The starting design is a 72-residue minibinder that rests two helices and their connecting loop against a DUF3885 domain-containing protein from Brevibacillus. However plausible they look, the structures and binding effects described here are computed predictions, not measurements.

The target sequence is MNITKIVEGIWGKKWSPSEDMEQDIECDTALLEHSHFVAERFPQKSFNLDRFPLQIKNQTVFEQVNIFFDMTDDNPTLIQSYLREEEKFKQVFRKLWAYNSVWIETSLPNVNVEMAADALDSESKKIRVKEIYSQLKASGSKSMRIINLHDFELFLELGLREKVSTVFIFEDMKICVWSNFDFTLPLYSDDDKYTELLQRICTTEGIYLRSLTD

The starting binder is MKISRDDLETLANEALWEYNKQARRAGTLKPGEENKVAIWTKLNKAKIKLMKSGKEYDNEKEVIDLLIKELK

Modelled complex:
């Protein structure tokens, strides 16, 4: 199975952004910039993966409990707090990795790669992100299959740190997860059986799969 | 100067990051996913508008500033 079958399954036909979404919206990615439209079209199959079980509507409370990579500003205490929350998402994603062929669509070719590399904590990761950047630029592609865990986690780190936007497409379970701001990741799950399994996985790791209607 | 499609995609991502930075500092980034989803829609519409205009821009900063304006 390949990414085309998943995308066609989500849209119900060969995907064309000009035909399925208003004519003034064009995109050369099938899913990356379209989490909103997927959620509107399939609200019963769309969720947010979040640190909190319900949407926090009070702005003051939200600002008190929110944490994002850039607010750490080299403060060791804030860095440690951020990484503890990030690890929860990594554990959920590792469990999804174990049961799926993984494809991504990514904005990496359209970001400042030095800025993206600066968010990574090892020289080997910095070298690797630049290698992938060059490969995607040369091919003109914004999608790829991820074949090893280290590249998978590299894109996850960059997405959670809000440096590169990536949608992860878990082919076998038909789950799509968009990286997004504030540890709140849109998620599409096609099959209720796997949605229930994902809910258990998330709860085990201290993460919630919450309905968009909350 | 004319901006290629690929350059516009790069500038749009820079605008998104700058917008979020400004909104967080000002305390105007609204909680919840509805704000975040609307931002992606606004960004896509702004990119299309700029591509269809055929206009030339003085520099990359002008384009970034226009994109940020559309996100607000």
């Amino acid at each position: 199975m390949n990414i085309t079958k998943i995308v066609e399954g989500i849209w119900g036909k060969k995907w064309s952004p000009s035909e399925d979404m208003e004519q003034d919206i064009e995109c050369d990615t099938a899913l990356l910039e379209h989490s909103h439209f997927v959620a509107e079209r399939f609200p019963q199959k769309s969720f947010n993966l979040d640190r909190f079980p319900l949407q926090i509507k009070n702005q003051t409370v939200f600002e008190q409990v929110n944490i994002f990579f850039d607010m750490t500003d080299d403060n060791p205490t804030l860095i440690q707090s951020y990484l503890r929350e990030e690890e929860k998402f990594k554990q959920v994603f590792r469990k999804l990795w174990a049961y799926n062929s993984v494809w991504i669509e990514t904005s990496l070719p359209n970001v400042n790669v030095e800025m993206a590399a600066d968010a990574l904590d090892s020289e080997s990761k910095k070298i690797r992100v630049k290698e992938i950047y060059s490969q995607l630029k040369a091919s003109g592609s914004k999608s790829m299959r991820i074949i090893n865990l280290h590249d998978f986690e590299l894109f996850l780190e960059l997405g959670l740190r809000e440096k590169v936007s990536t949608v992860f497409i878990f082919e076998d379970m038909k789950i799509c997860v968009w990286s997004n701001f504030d540890f709140t990741l849109p998620l599409y799950s096609d099959d209720d059986k796997y949605t229930e399994l994902l809910q258990r996985i998330c709860t085990t790791e201290g993460i919630y799969l919450r309905s968009l209607t909350d | 100067m004319k901006i290629s499609r690929d350059d516009l995609e790069t500038l749009a991502n820079e605008a998104l990051w700058e917008y979020n930075k400004q909104a967080r500092r000002a305390g105007t980034l609204k909680p919840g996913e509805e704000n975040k989803v609307a931002i992606w829609t606004k960004l896509n519409k702004a990119k299309i508008k700029l591509m269809k205009s055929g206009k030339e821009y003085d520099n990359e900063k002008e384009v970034i500033d226009l994109l940020i304006k559309e996100l607000k």

Helix 1 begins at the target loop around N110 and runs past target F181, ending near binder R24, which forms salt bridges with target E162 and D182. The binder's loop lies against target Q59 and F62. Helix 2 then crosses target H36 and E33 to reach target D24 and I25. Every mutation is made in the binder and judged against the best design so far.

Round 1 makes N13V, and predicted affinity is essentially unchanged. In helix 1, the asparagine hydrogen-bonds to the backbone of target N110, whereas valine leans against target V111. Elsewhere, binder D6 loses its hydrogen bonds to target N110, while binder R24 and R25 gain salt bridges to target D70 and D73. The gains and losses may simply cancel, and N13 stays.

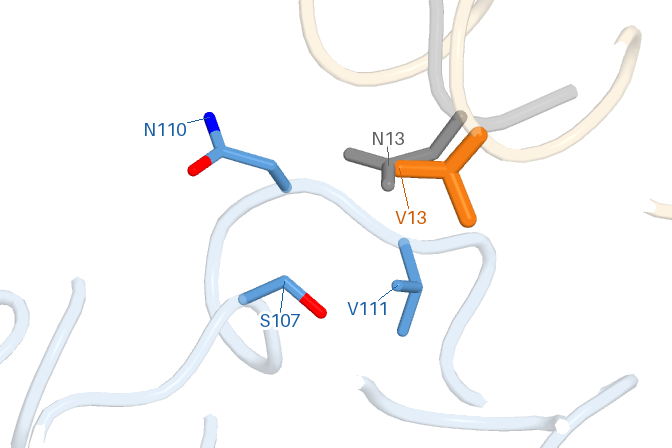
N13V beside target S107, N110 and V111, with the old side chain in gray, the new one in orange and target residues in blue. These views use one predicted model apiece and draw its polar contacts as dashes; a bond that most other predictions lack is treated as absent in the text.

With K45R in round 2, predicted affinity holds level. This helix 2 lysine has no settled partner, and arginine only grazes target E22. Exchanging one long cation for another at the fringe of the interface seems to matter little, so the lysine remains.

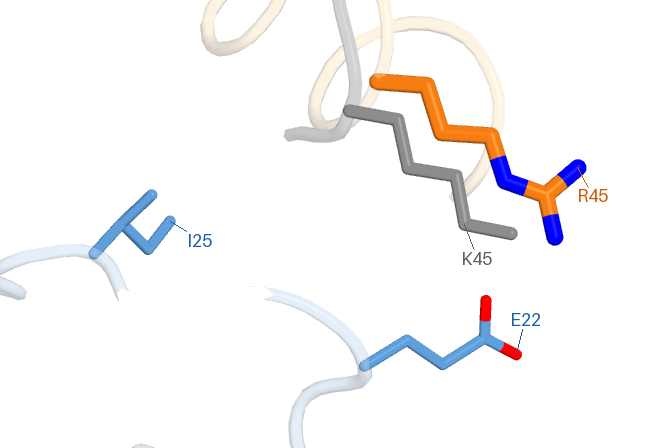
K45R with target E22 and I25.

Round 3 tries I48Y, with no appreciable change in predicted affinity. Isoleucine at this point in helix 2 touches target D24 and I25. Tyrosine keeps only I25, and the salt bridge from binder K36 to target D182 also drops out. The larger side chain brings no evident benefit and is not kept.

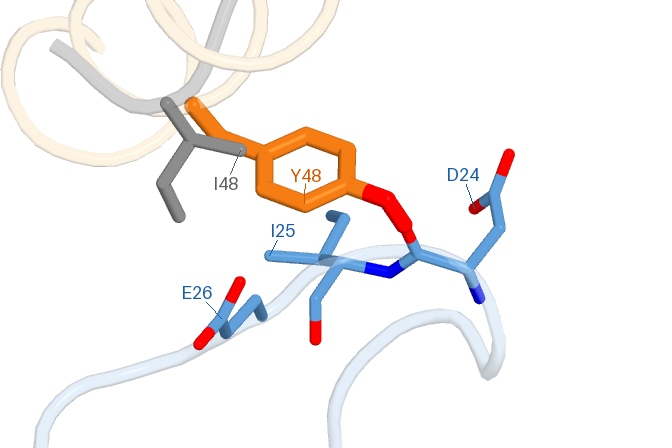
I48Y with target D24, I25 and E26.

Round 4 combines R24K and N44G, and predicted affinity decreases. The variant cannot be placed reliably on the target, so we have only the old contacts to go on. R24 lies against target F68 while pairing with target E162 and D182, and N44 in helix 2 hydrogen-bonds to the backbone of target E33. Lysine keeps the charge but lacks arginine's flat, branched end, and glycine removes a side chain while tending to loosen a helix. Either could be responsible, and both are dropped.

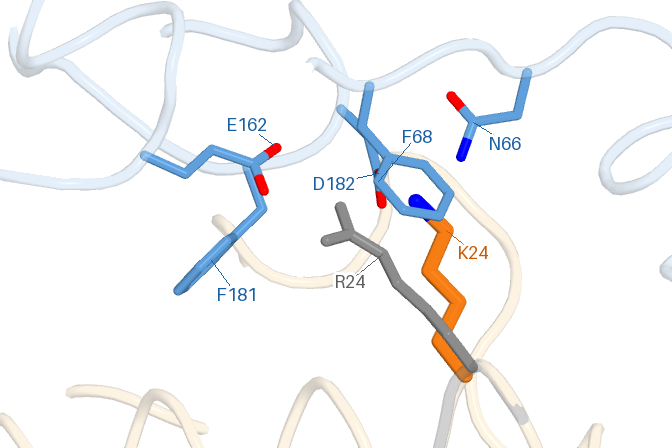
R24K, laid onto the earlier design's pose, near target F68, E162 and D182.

I48F, in round 5, leaves predicted affinity about where it was. The ring keeps target I25 and trades target D24 for E22, while binder R5 picks up a hydrogen bond to the backbone of target E26. Neither aromatic residue improves on isoleucine, which suggests that reaching I25 is enough here. I48 is retained.

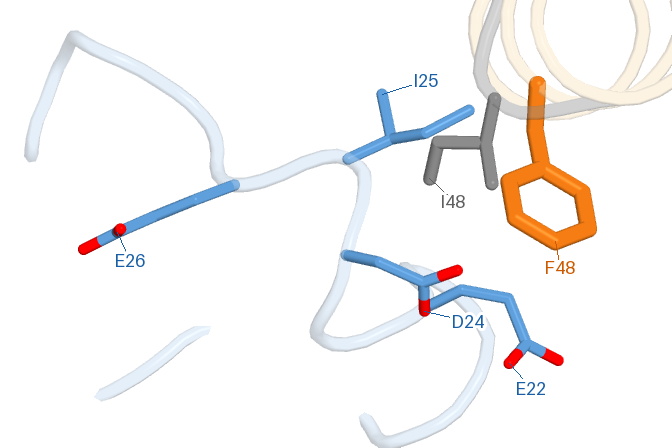
I48F among target E22, D24, I25 and E26.

In round 6, R24E and G27N together produce a large decrease in predicted affinity. No dependable binding pose emerges, but glutamate at position 24 would face the acidic target E162 and D182, turning attraction into repulsion. G27, in the loop, only skims target Q59 and E63, though its flexibility could matter. The charge reversal is the more obvious suspect, but this pair cannot prove it, and neither mutation goes forward.

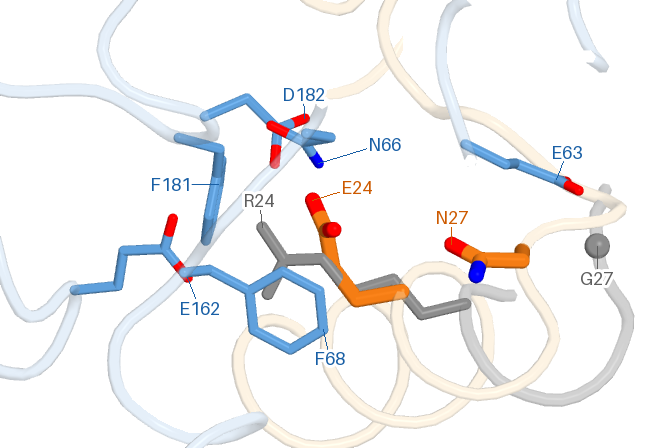
R24E and G27N, superimposed on the earlier design's pose, with target E63, F68, E162 and D182.

Round 7 makes G27Y alone, and predicted affinity decreases. The glycine has hardly any contact to lose, and the variant's placement is too uncertain to show what tyrosine does. Perhaps the loop needs a backbone shape that glycine adopts easily, or has no room for a ring at this spot. Glycine stays.

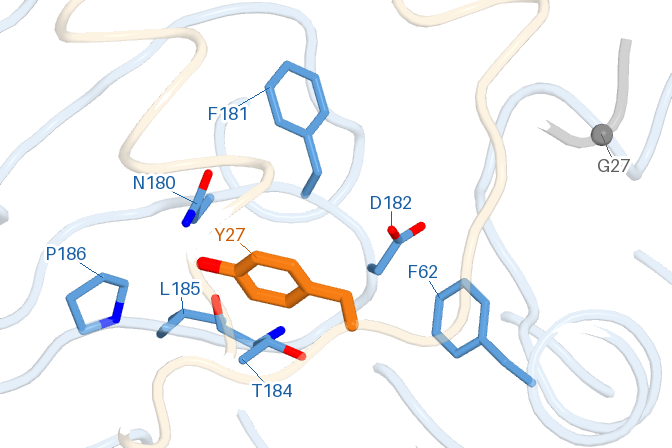
G27Y, laid onto the earlier design's pose, near target F62, F181, D182 and T184.

For R24Y with P31M, in round 8, the result is a decrease in predicted affinity. Tyrosine cannot reproduce the arginine's salt bridges. Methionine replaces a rigid loop proline that sits against target I56, K57, Q59 and F62. Without a trustworthy pose or single mutants, the two effects cannot be separated, and the starting design remains the best so far.

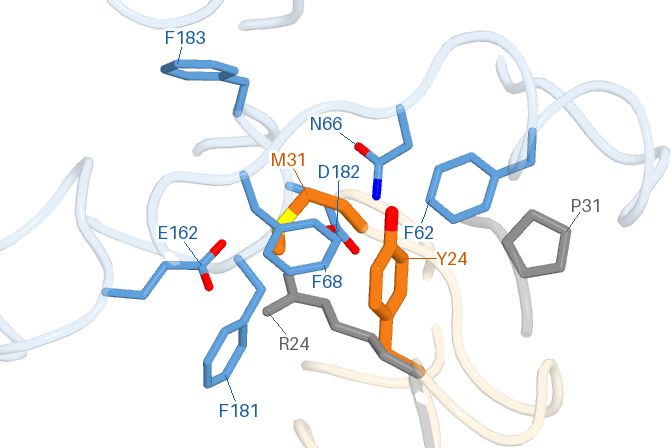
R24Y and P31M, superimposed on the earlier design's pose, with target F62, F68, E162 and D182.

Round 9 introduces V37Y, and predicted affinity increases. Both side chains reach from helix 2 to target H36, so the partner is the same, but a ring may cover the histidine better than a small branched residue can. Helix 1 also adjusts: binder T10 meets target V111, and binder R25 reaches target M71 and the backbone of target D70. Meanwhile binder L16 leaves target F181, and binder W40 leaves target E33. The gain belongs to this mutation, although its mechanism is uncertain, and V37Y is carried forward.

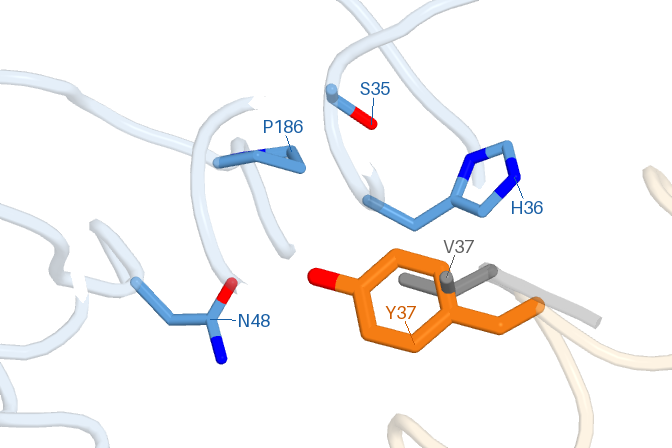
V37Y with target S35, H36, N48 and P186.

Pairing L29Y with E33N in round 10 increases predicted affinity. In the loop, leucine contributes just a backbone hydrogen bond to target Q59. Tyrosine keeps that, settles among target F62, F68 and F181, and hydrogen-bonds to target D182. A ring tipped with a hydroxyl is a natural match for an aromatic patch bordered by an acid.

In helix 2, the new N33 keeps the glutamate's hydrogen bond to target N48. It gives up a salt bridge to target R210, but also removes a negative charge from beside target D50. Either mutation could be helping, and both join the best design so far.

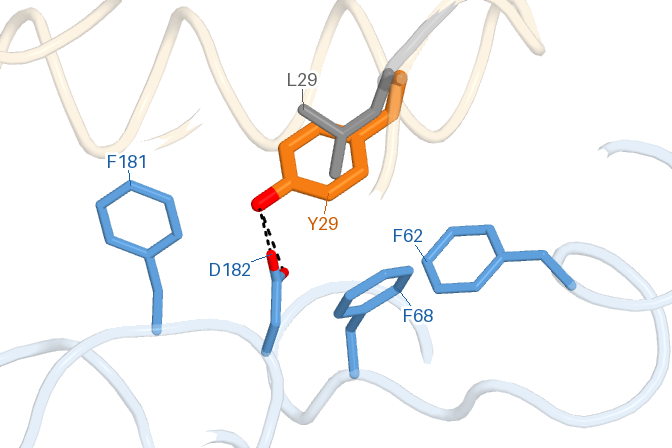
L29Y among target F62, F68, F181 and D182.

Round 11 tests Y37L, and predicted affinity scarcely moves. Leucine rests on target H36 just as tyrosine does. This refines our reading of round 9: aromaticity appears unnecessary, and what both residues probably offer over valine is longer reach or a better fit in the helix. Y37 stays in place.

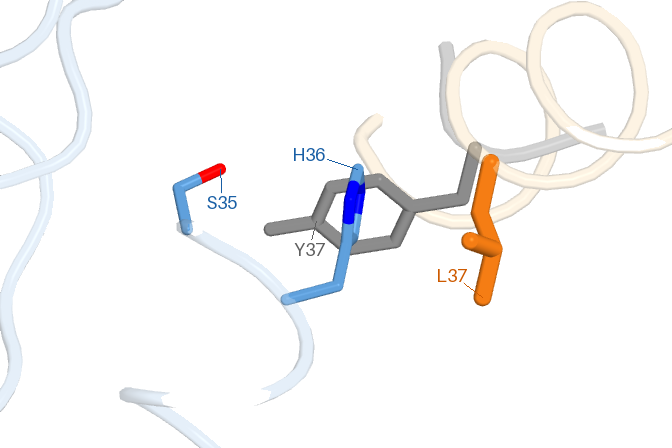
Y37L beside target S35 and H36.

After Y29F in round 12, predicted affinity is much the same. Phenylalanine preserves the backbone hydrogen bond to target Q59 and the contacts with target F62, F68 and F181, losing only the hydrogen bond to target D182. The hydroxyl therefore looks dispensable, and any benefit at this position more likely comes from the ring. The design keeps Y29.

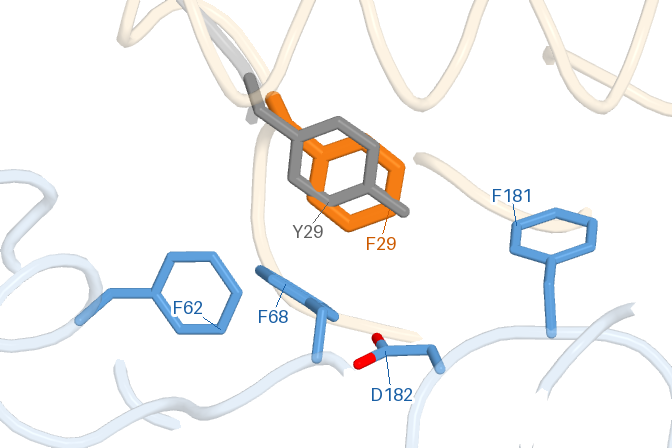
Y29F with target F62, F68, F181 and D182.

Round 13 brings W17Y and no real shift in predicted affinity. The helix 1 tryptophan lies against target M115 and K163. Tyrosine keeps K163, exchanges M115 for target E162, and hydrogen-bonds to both the backbone and side chain of target S165. These polar contacts may only compensate for the smaller nonpolar surface, so W17 is left as it is.

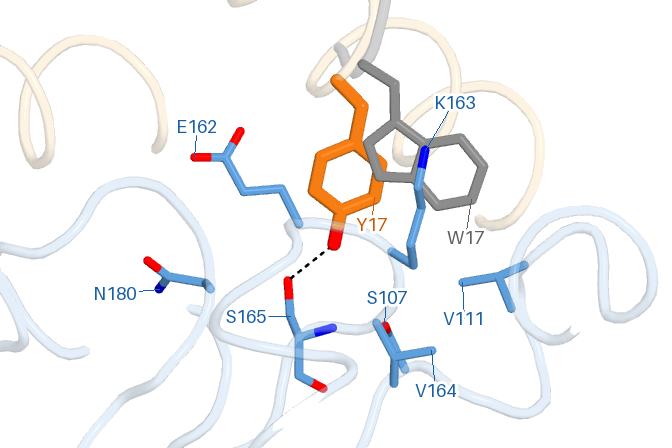
W17Y near target E162, K163 and S165.

In round 14 the mutation is T41I, which increases predicted affinity. Threonine has no consistent contact from its place in helix 2, while isoleucine reaches target I25. Its binder neighbours W40 and N44 now meet I25 too, and binder I48 adds target E26. Some contacts fade elsewhere, including binder Y29 with target F68 and the hydrogen bond from binder K36 to the backbone of target T184. Enclosing a hydrophobic side chain in this otherwise acidic target loop plausibly outweighs those losses. T41I is kept.

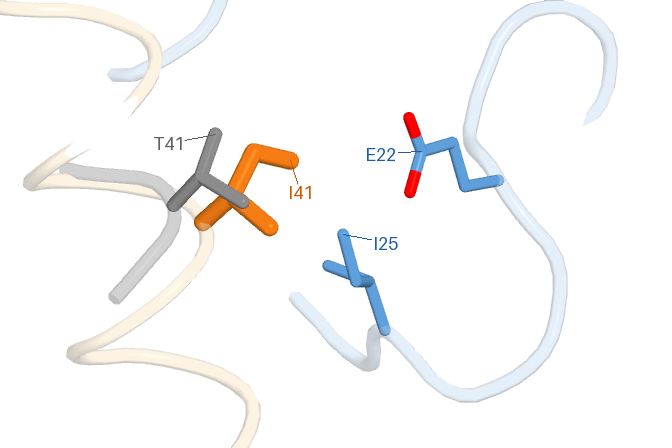
T41I beside target E22 and I25.

Round 15 joins N33F to W40Y, and predicted affinity decreases sharply. Binder N33, by now only brushing target N48 and L212, becomes a ring lying against target H36 and A39. Binder W40 spans target M21, I25 and E33, but tyrosine turns instead to target F181 and hydrogen-bonds to target N180. Binder K36 also loses its salt bridge to target D182. The changed partners suggest that helix 2 sits differently, though either mutation might cause that. Both are discarded.

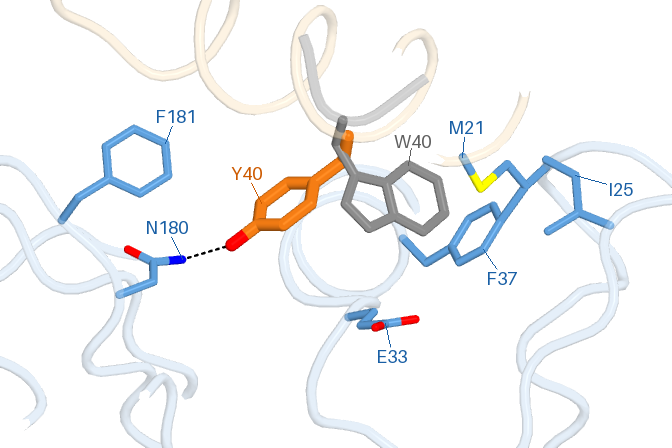
W40Y with target M21, I25, E33, N180 and F181.

With N20F and N44V in round 16, predicted affinity decreases. In helix 1, phenylalanine makes fuller contact with target F181 than the asparagine does, and in helix 2, valine still touches target I25. However, binder W40 loses I25 and binder I48 loses target E26. Valine, a relatively poor helix former, may disturb that cluster, or the new ring may shift the whole binder. The pair does not tell us which, and neither is adopted.

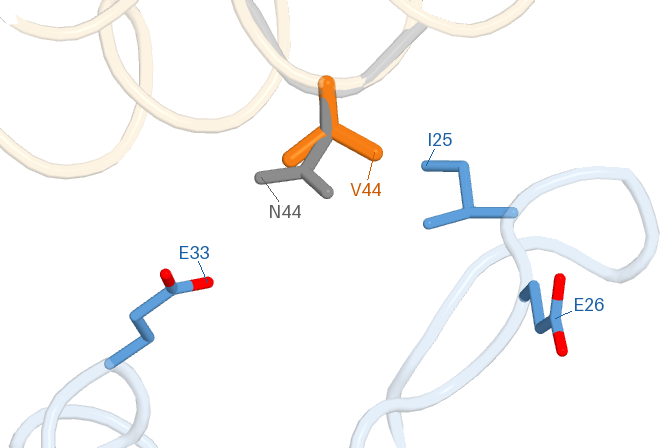
N44V near target I25, E26 and E33.

The best design overall is the one from round 14, carrying L29Y, E33N, V37Y and T41I. Its modelled interface is confident, and its predicted affinity shows a large increase over the start.

Its sequence is MKISRDDLETLANEALWEYNKQARRAGTYKPGNENKYAIWIKLNKAKIKLMKSGKEYDNEKEVIDLLIKELK

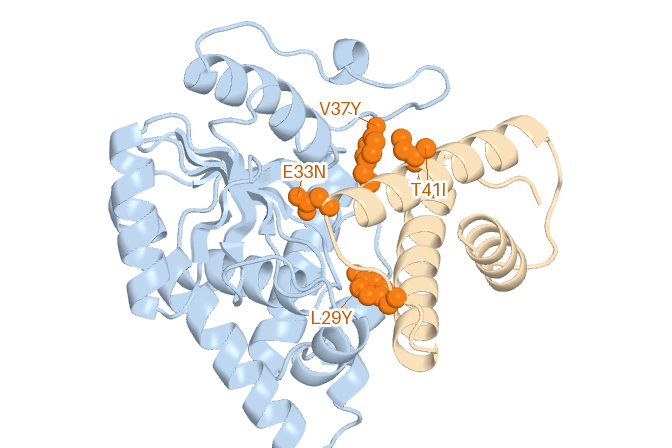
The whole final complex, with the target in pale blue, the binder in pale orange and side chains that differ from the start as orange spheres.

For this target, the predictions favor a binder that combines positive charge near an acidic patch with well-placed hydrophobic side chains. Binder R24 faces target E162 and D182, with binder K36 also reaching D182. Every variant that replaces R24 has lower predicted affinity, although each carries a second mutation. In the loop, the favored arrangement is glycine at 27, proline at 31, and tyrosine or phenylalanine at 29 against target F62, accompanied by asparagine at nearby position 33. Along helix 2, it is tyrosine or leucine at 37 against target H36, and isoleucine at 41 joining binder W40, N44 and I48 around target I25.

Binder positions 13, 17, 45 and 48 tolerate the substitutions tried without predicted gain. The predictions argue against a bulky ring at 27 and, less directly because the mutations come in pairs, against an acid at 24 or changes that pull W40 away from target I25. Extra hydrophobic bulk is not enough by itself: it appears to help where it meets a suitable target surface and leaves the main anchors in place.